Scientist: The target is a J domain-containing protein, with this sequence: MAVLSKGRVSKMMLEILLDLPAGTKSLKDNVALRLGMVGQLSTTREINAAWNETKKKAAKLHPDRFILDDRGILHWNDGSVKILDKTISSANFIKLNELADTHNCNVNSMVSKLISLYKKNKVK

The starting minibinder is: SNMTPKEAIEEAMRFGRRLLAQARRLAKEPNDDDGGMAGLREAAMDFLLEELEKMLPNASPAEMARSKKELRRQFKKLR

A model of the two together, with the target as the first chain:
Amino acid sequence: MAVLSKGRVSKMMLEILLDLPAGTKSLKDNVALRLGMVGQLSTTREINAAWNETKKKAAKLHPDRFILDDRGILHWNDGSVKILDKTISSANFIKLNELADTHNCNVNSMVSKLISLYKKNKVK
Amino acid sequence: SNMTPKEAIEEAMRFGRRLLAQARRLAKEPNDDDGGMAGLREAAMDFLLEELEKMLPNASPAEMARSKKELRRQFKKLR
């Protein structure tokens, strides 16, 4: 058995993932079990850490086949998964920070308050 | 390999028992990506079917189909 670095474990996982038939369910489970069968004995912690790297690489390098959702779960890119646009302009972000400072809260809390306020007054 | 279908299924079942032991260890540490024990059993079955194909390279399509059906039947009996 060879001593393997973290980067090599993630590379092996990616190779296994890319060879799976399209539509294979339980992607992590399939990759993790097969990794053990090709002679790589890793702890569950090491497997989870390597998988977190692998799913990001798969979605980045092969966006036609894989998509990483907002919860960080890897899916086949078959059109069923929505990706939310999480961007906001710098000008709007600055205004949110100013409001959050005024109300002694962080930006996330400020956004939640604004959404609640809008929902209360949506009849306009 | 010169394995009979019966011998190949027996060998695949030995692997299957090891895979289920590994699956039980993996299932004890839940995370967002896990399919749980059901997902791990499905993944194990996928692997065993591929290994069966490698053990019986000269099987006809009909022989392979019968062997896969029998392997599925036996693997479903494992807890």

Colleague: All structures and outcomes here are predictions, with no binding measurements behind them.

Scientist: The binder's E50, in helix 2, forms a salt bridge with the target's R34. What does E50→D do?

Colleague: It is predicted to be neutral, so the start remains the running best. The shorter aspartate still reaches R34, which probably explains the tie.

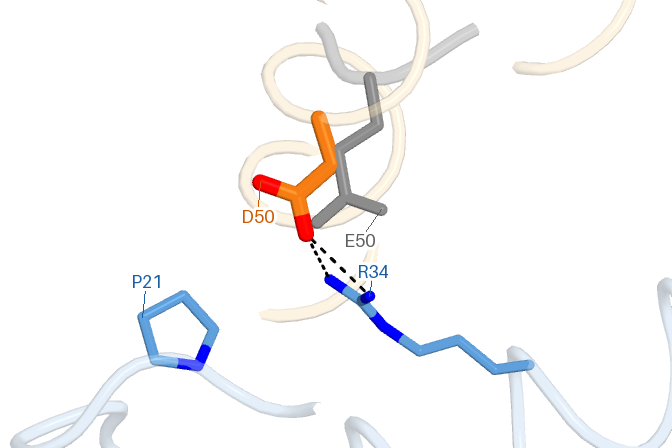
E50→D is shown near target P21 and R34, with the old side chain gray, the new one orange and target residues blue. Each close-up shows one of several predicted models, with close polar atoms joined by dashes; some don't hold up in repeat predictions, and the text doesn't count them.

Scientist: In helix 1, L19 rests against target L33 and M37. What about L19→W?

Colleague: The modelled interaction gets weaker, and no reliable bound arrangement emerges. Tryptophan may be too bulky for this spot.

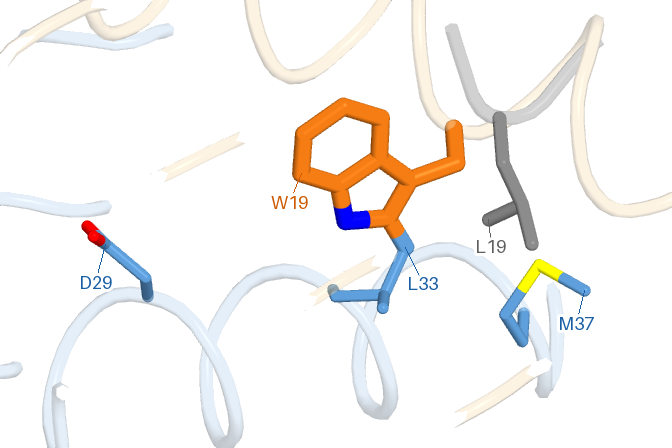
L19→W is shown with target D29, L33 and M37.

Scientist: And L40→F? That helix 2 leucine lies against target D29 and L33.

Colleague: The swap is expected to reduce affinity. The binder's placement becomes uncertain, perhaps because a rigid ring fits poorly in leucine's space.

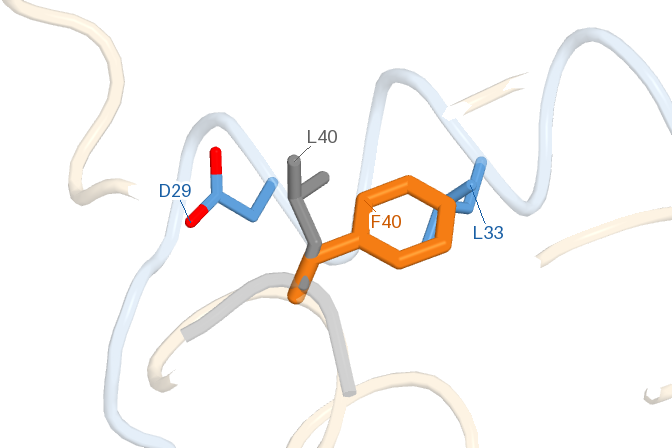
L40→F is overlaid on the earlier pose beside target D29 and L33.

Scientist: A44, also in helix 2, only grazes target L33. How does A44→M fare?

Colleague: It is predicted to be deleterious, with no dependable complex to inspect. There may be too little room for methionine.

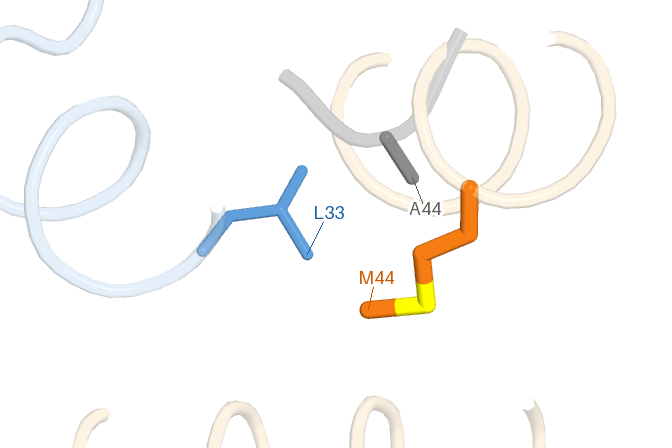
A44→M is shown beside target L33.

Scientist: In the binder's loop, E29 leans on target T44. What happens with E29→D?

Colleague: The modelled interaction weakens, and the new contacts are unclear. The charge is unchanged, so the loss of reach may matter.

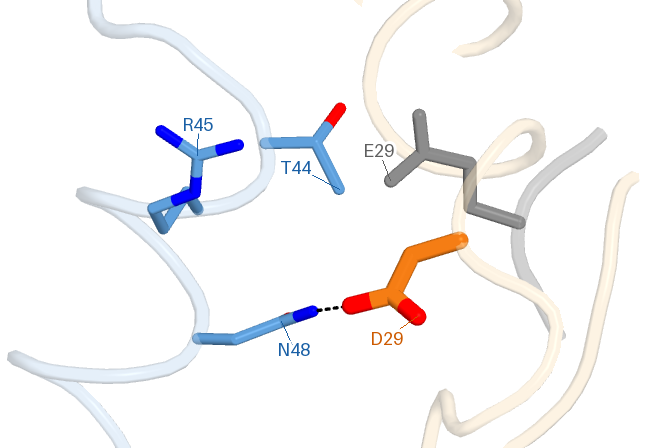
E29→D is shown with target T44, R45 and N48.

Scientist: Loop residue D33 sits against target K28 and W51, hydrogen-bonds to W51 and forms a salt bridge with K55. What about D33→I?

Colleague: That is expected to reduce affinity. The binder has no clear placement, plausibly because isoleucine can supply neither polar interaction.

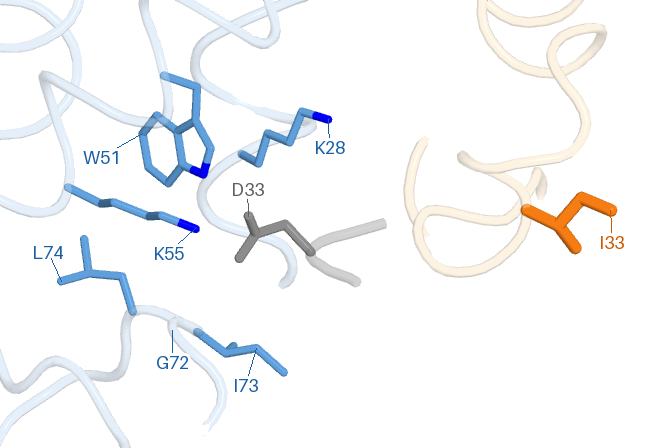
D33→I is overlaid on the earlier pose near target K28, W51 and K55.

Scientist: Back at L40, which contacts target D29 and L33, what does L40→E do?

Colleague: It is predicted to be deleterious, leaving the bound arrangement in doubt. Glutamate probably sacrifices hydrophobic contact while bringing a negative charge toward D29.

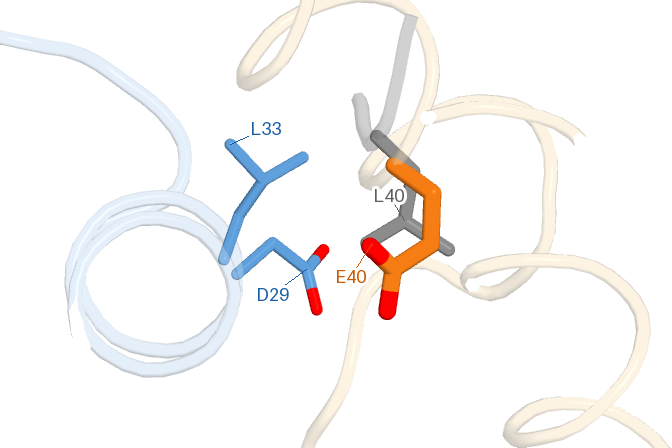
L40→E is shown with target D29 and L33.

Scientist: D32, in the loop, just brushes target I73. And D32→P?

Colleague: The modelled interaction gets stronger, making this the running best. Proline still only brushes I73. Elsewhere, binder R25 gains a backbone hydrogen bond to target T44, and binder L26 and D34 settle against target A32 and K28, respectively, while binder F47 loses contact with target M37. Proline may stiffen the loop in a useful shape, though removing a charge could also help.

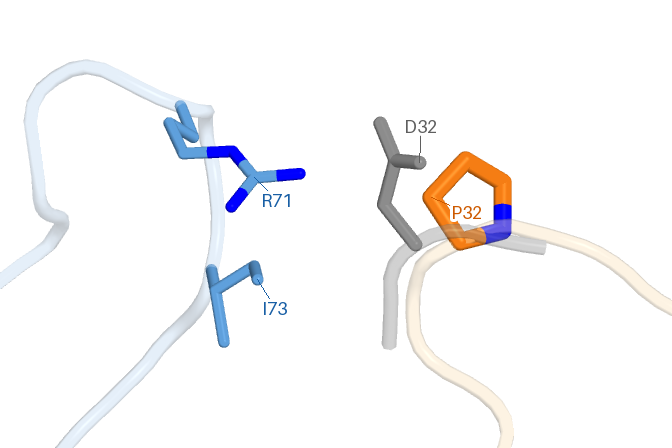
D32→P is shown near target R71 and I73.

Scientist: With P32 carried forward, loop residue D34 touches target K28 and forms a salt bridge with it, but lies near the like-charged target D29. What about D34→S?

Colleague: This swap is expected to enhance affinity greatly, and it joins the running best. Serine hydrogen-bonds to D29. Turning repulsion into a bond apparently outweighs losing both the salt bridge and binder R25's backbone bond to target T44.

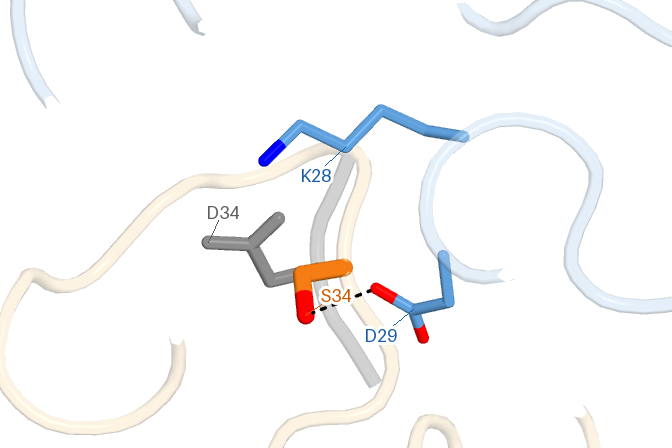
D34→S is shown with target K28 and D29.

Scientist: E50 now touches target P21 as well as pairing with R34. How does E50→W compare?

Colleague: The modelled interaction gets weaker. Tryptophan lies against R34, but the salt bridge and P21 contact are gone. Since aspartate is tolerated, the missing charge is the likely cause.

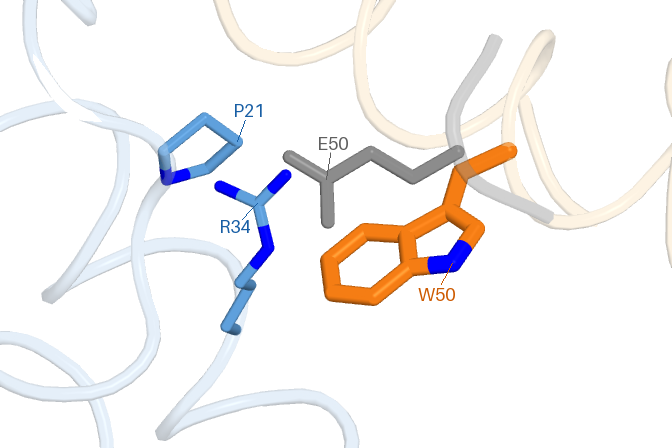
E50→W is shown with target P21 and R34.

Scientist: D46, in helix 2, has only glancing contact with target T24, K25, N30 and R34. What does D46→T do?

Colleague: It is predicted to be neutral and is not kept. Threonine skims T24, N30 and R34, and binder Q22 gains contact with target G36. The charge at position 46 seems dispensable here.

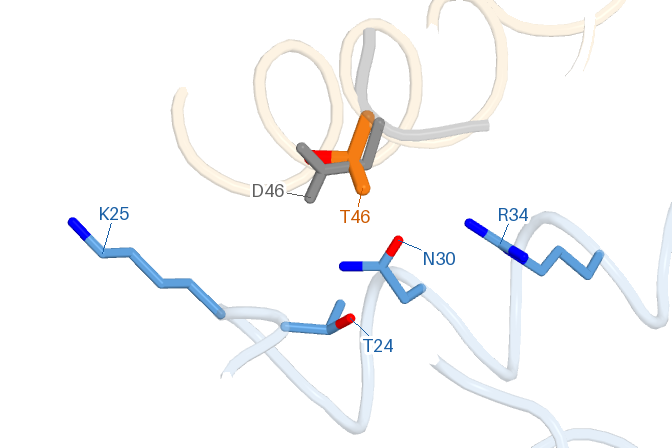
D46→T is shown among target T24, K25, N30 and R34.

Scientist: A43, on the same helix, nestles against target D29 and N30. And A43→N?

Colleague: Affinity is expected to fall sharply, and no trustworthy complex emerges. The helix probably approaches too closely to accommodate asparagine.

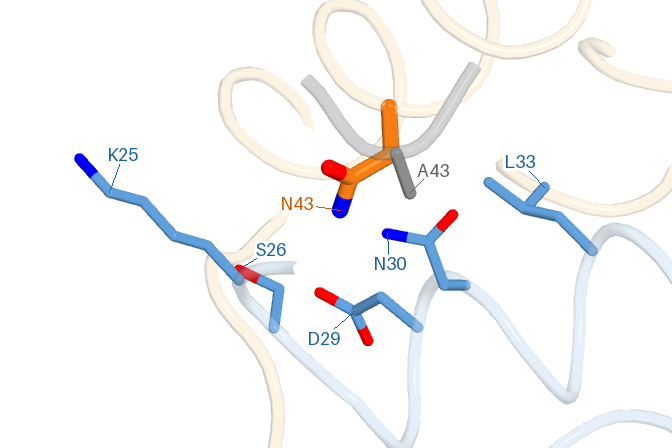
A43→N is shown near target D29, N30 and L33.

Scientist: Returning to D46 and its light contacts with target T24, K25, N30 and R34, what about D46→P?

Colleague: It is predicted to be strongly deleterious, with the binder's position unresolved. Given that threonine is tolerated, the likely problem is the backbone: proline lacks the amide hydrogen a helix needs and can kink it.

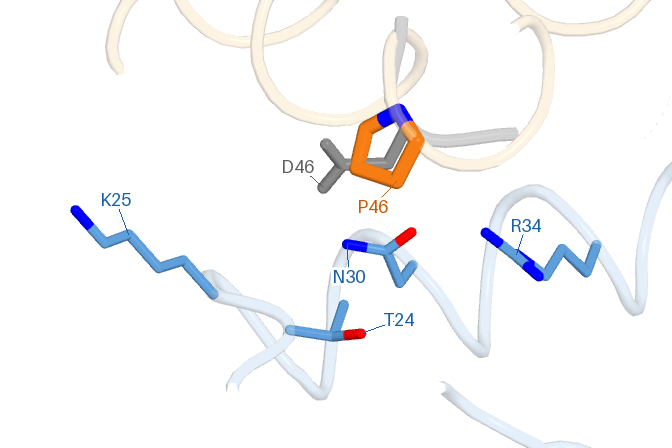
D46→P is overlaid on the earlier pose near target T24, K25, N30 and R34.

Scientist: D33 still rests on target K28 and W51 and pairs with K55. What happens with D33→S?

Colleague: The modelled interaction becomes far weaker, and its contacts cannot be assigned reliably. Neither isoleucine nor the polar serine substitutes for aspartate, suggesting that the charge facing K55 matters.

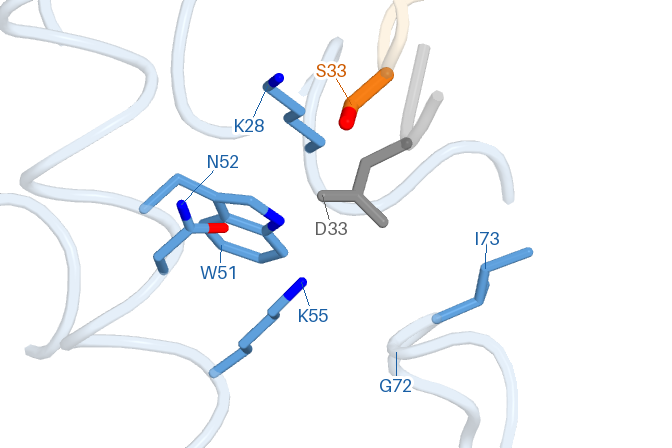
D33→S is shown with target K28, W51 and K55.

Scientist: F47, in helix 2, lies against target R34, with M37 a borderline contact. What about F47→I?

Colleague: The swap is predicted to be beneficial and enters the running best. Isoleucine contacts target L33, R34 and M37. Binder R25 regains its backbone bond to target T44, while binder E50 loses touch with target P21. The branched side chain may fit this patch better than a flat ring.

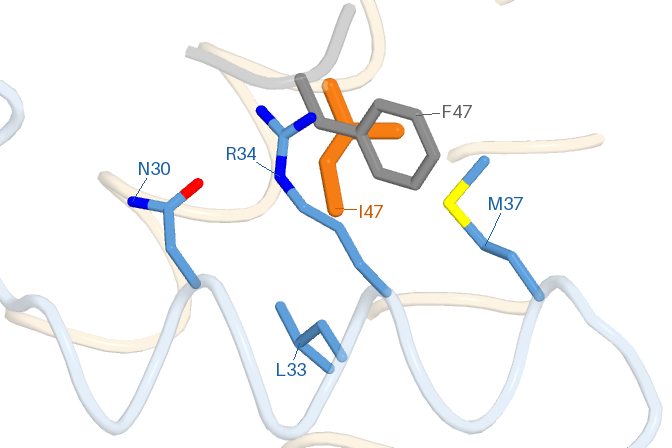
F47→I is shown with target N30, L33, R34 and M37.

Scientist: With I47 now against target L33, R34 and M37, what does I47→A do?

Colleague: It is expected to reduce affinity greatly. Alanine keeps only the R34 contact. Binder L19 picks up target L33, but binder N31 loses its packing against target N48, and binder D46 loses a hydrogen bond to target N30. A methyl group is probably too small to cover the hydrophobic patch.

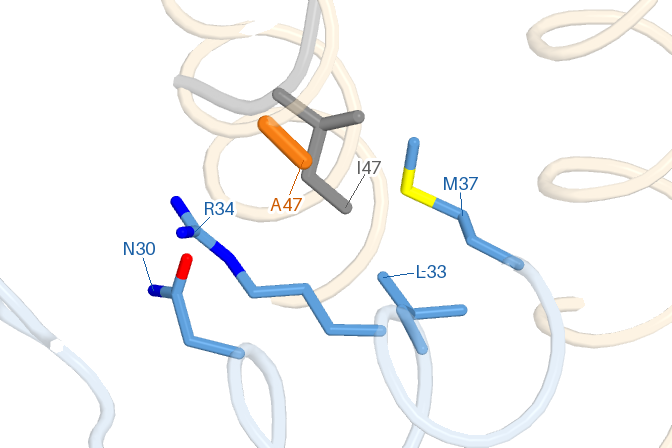
I47→A is shown with target N30, L33, R34 and M37.

Scientist: In the running best, L40 still touches target D29 and L33. How does L40→E fare in this setting?

Colleague: The modelled interaction gets weaker. Glutamate loses L33 and presses against the like-charged D29, while binder E42 gains a hydrogen bond to target S26. Repulsion and lost hydrophobic contact would explain why this swap falls behind in both settings.

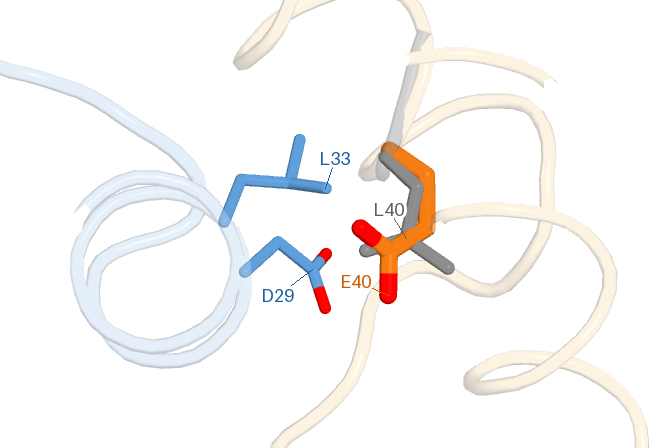
L40→E is shown beside target D29 and L33.

Scientist: Which variant is best overall?

Colleague: The one carrying D32→P/D34→S/F47→I, whose modelled interaction is far stronger than the start's. Its sequence is: SNMTPKEAIEEAMRFGRRLLAQARRLAKEPNPDSGGMAGLREAAMDILLEELEKMLPNASPAEMARSKKELRRQFKKLR

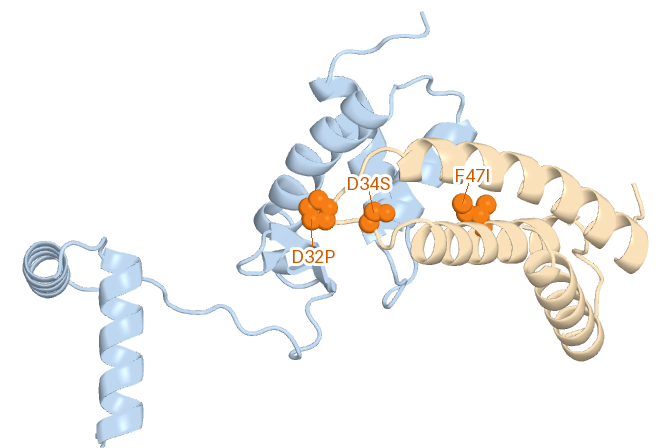
The whole final complex is shown with the target pale blue, the binder pale orange and the side chains that differ from the start as orange spheres.

Scientist: So what does this target want from a binder?

Colleague: The predictions favor medium-sized aliphatic side chains on the patch around target L33 and M37, namely leucine at binder position 40 and isoleucine at 47. They also favor a small alanine at binder 43, against target D29 and N30, and an acid of either length at binder 50, facing target R34.

In the binder's loop, they favor glutamate at 29 against target T44, proline at 32, aspartate at 33 to pair with target K55, and serine at 34 to hydrogen-bond with target D29.

They argue against acids at binder 34 or 40, close to target D29, and against the larger side chains tried at binder 19, 40, 43 and 44. Also disfavored in the binder are shrinking 47 to alanine, removing the charge at 33 or 50, and putting proline into helix 2 at 46.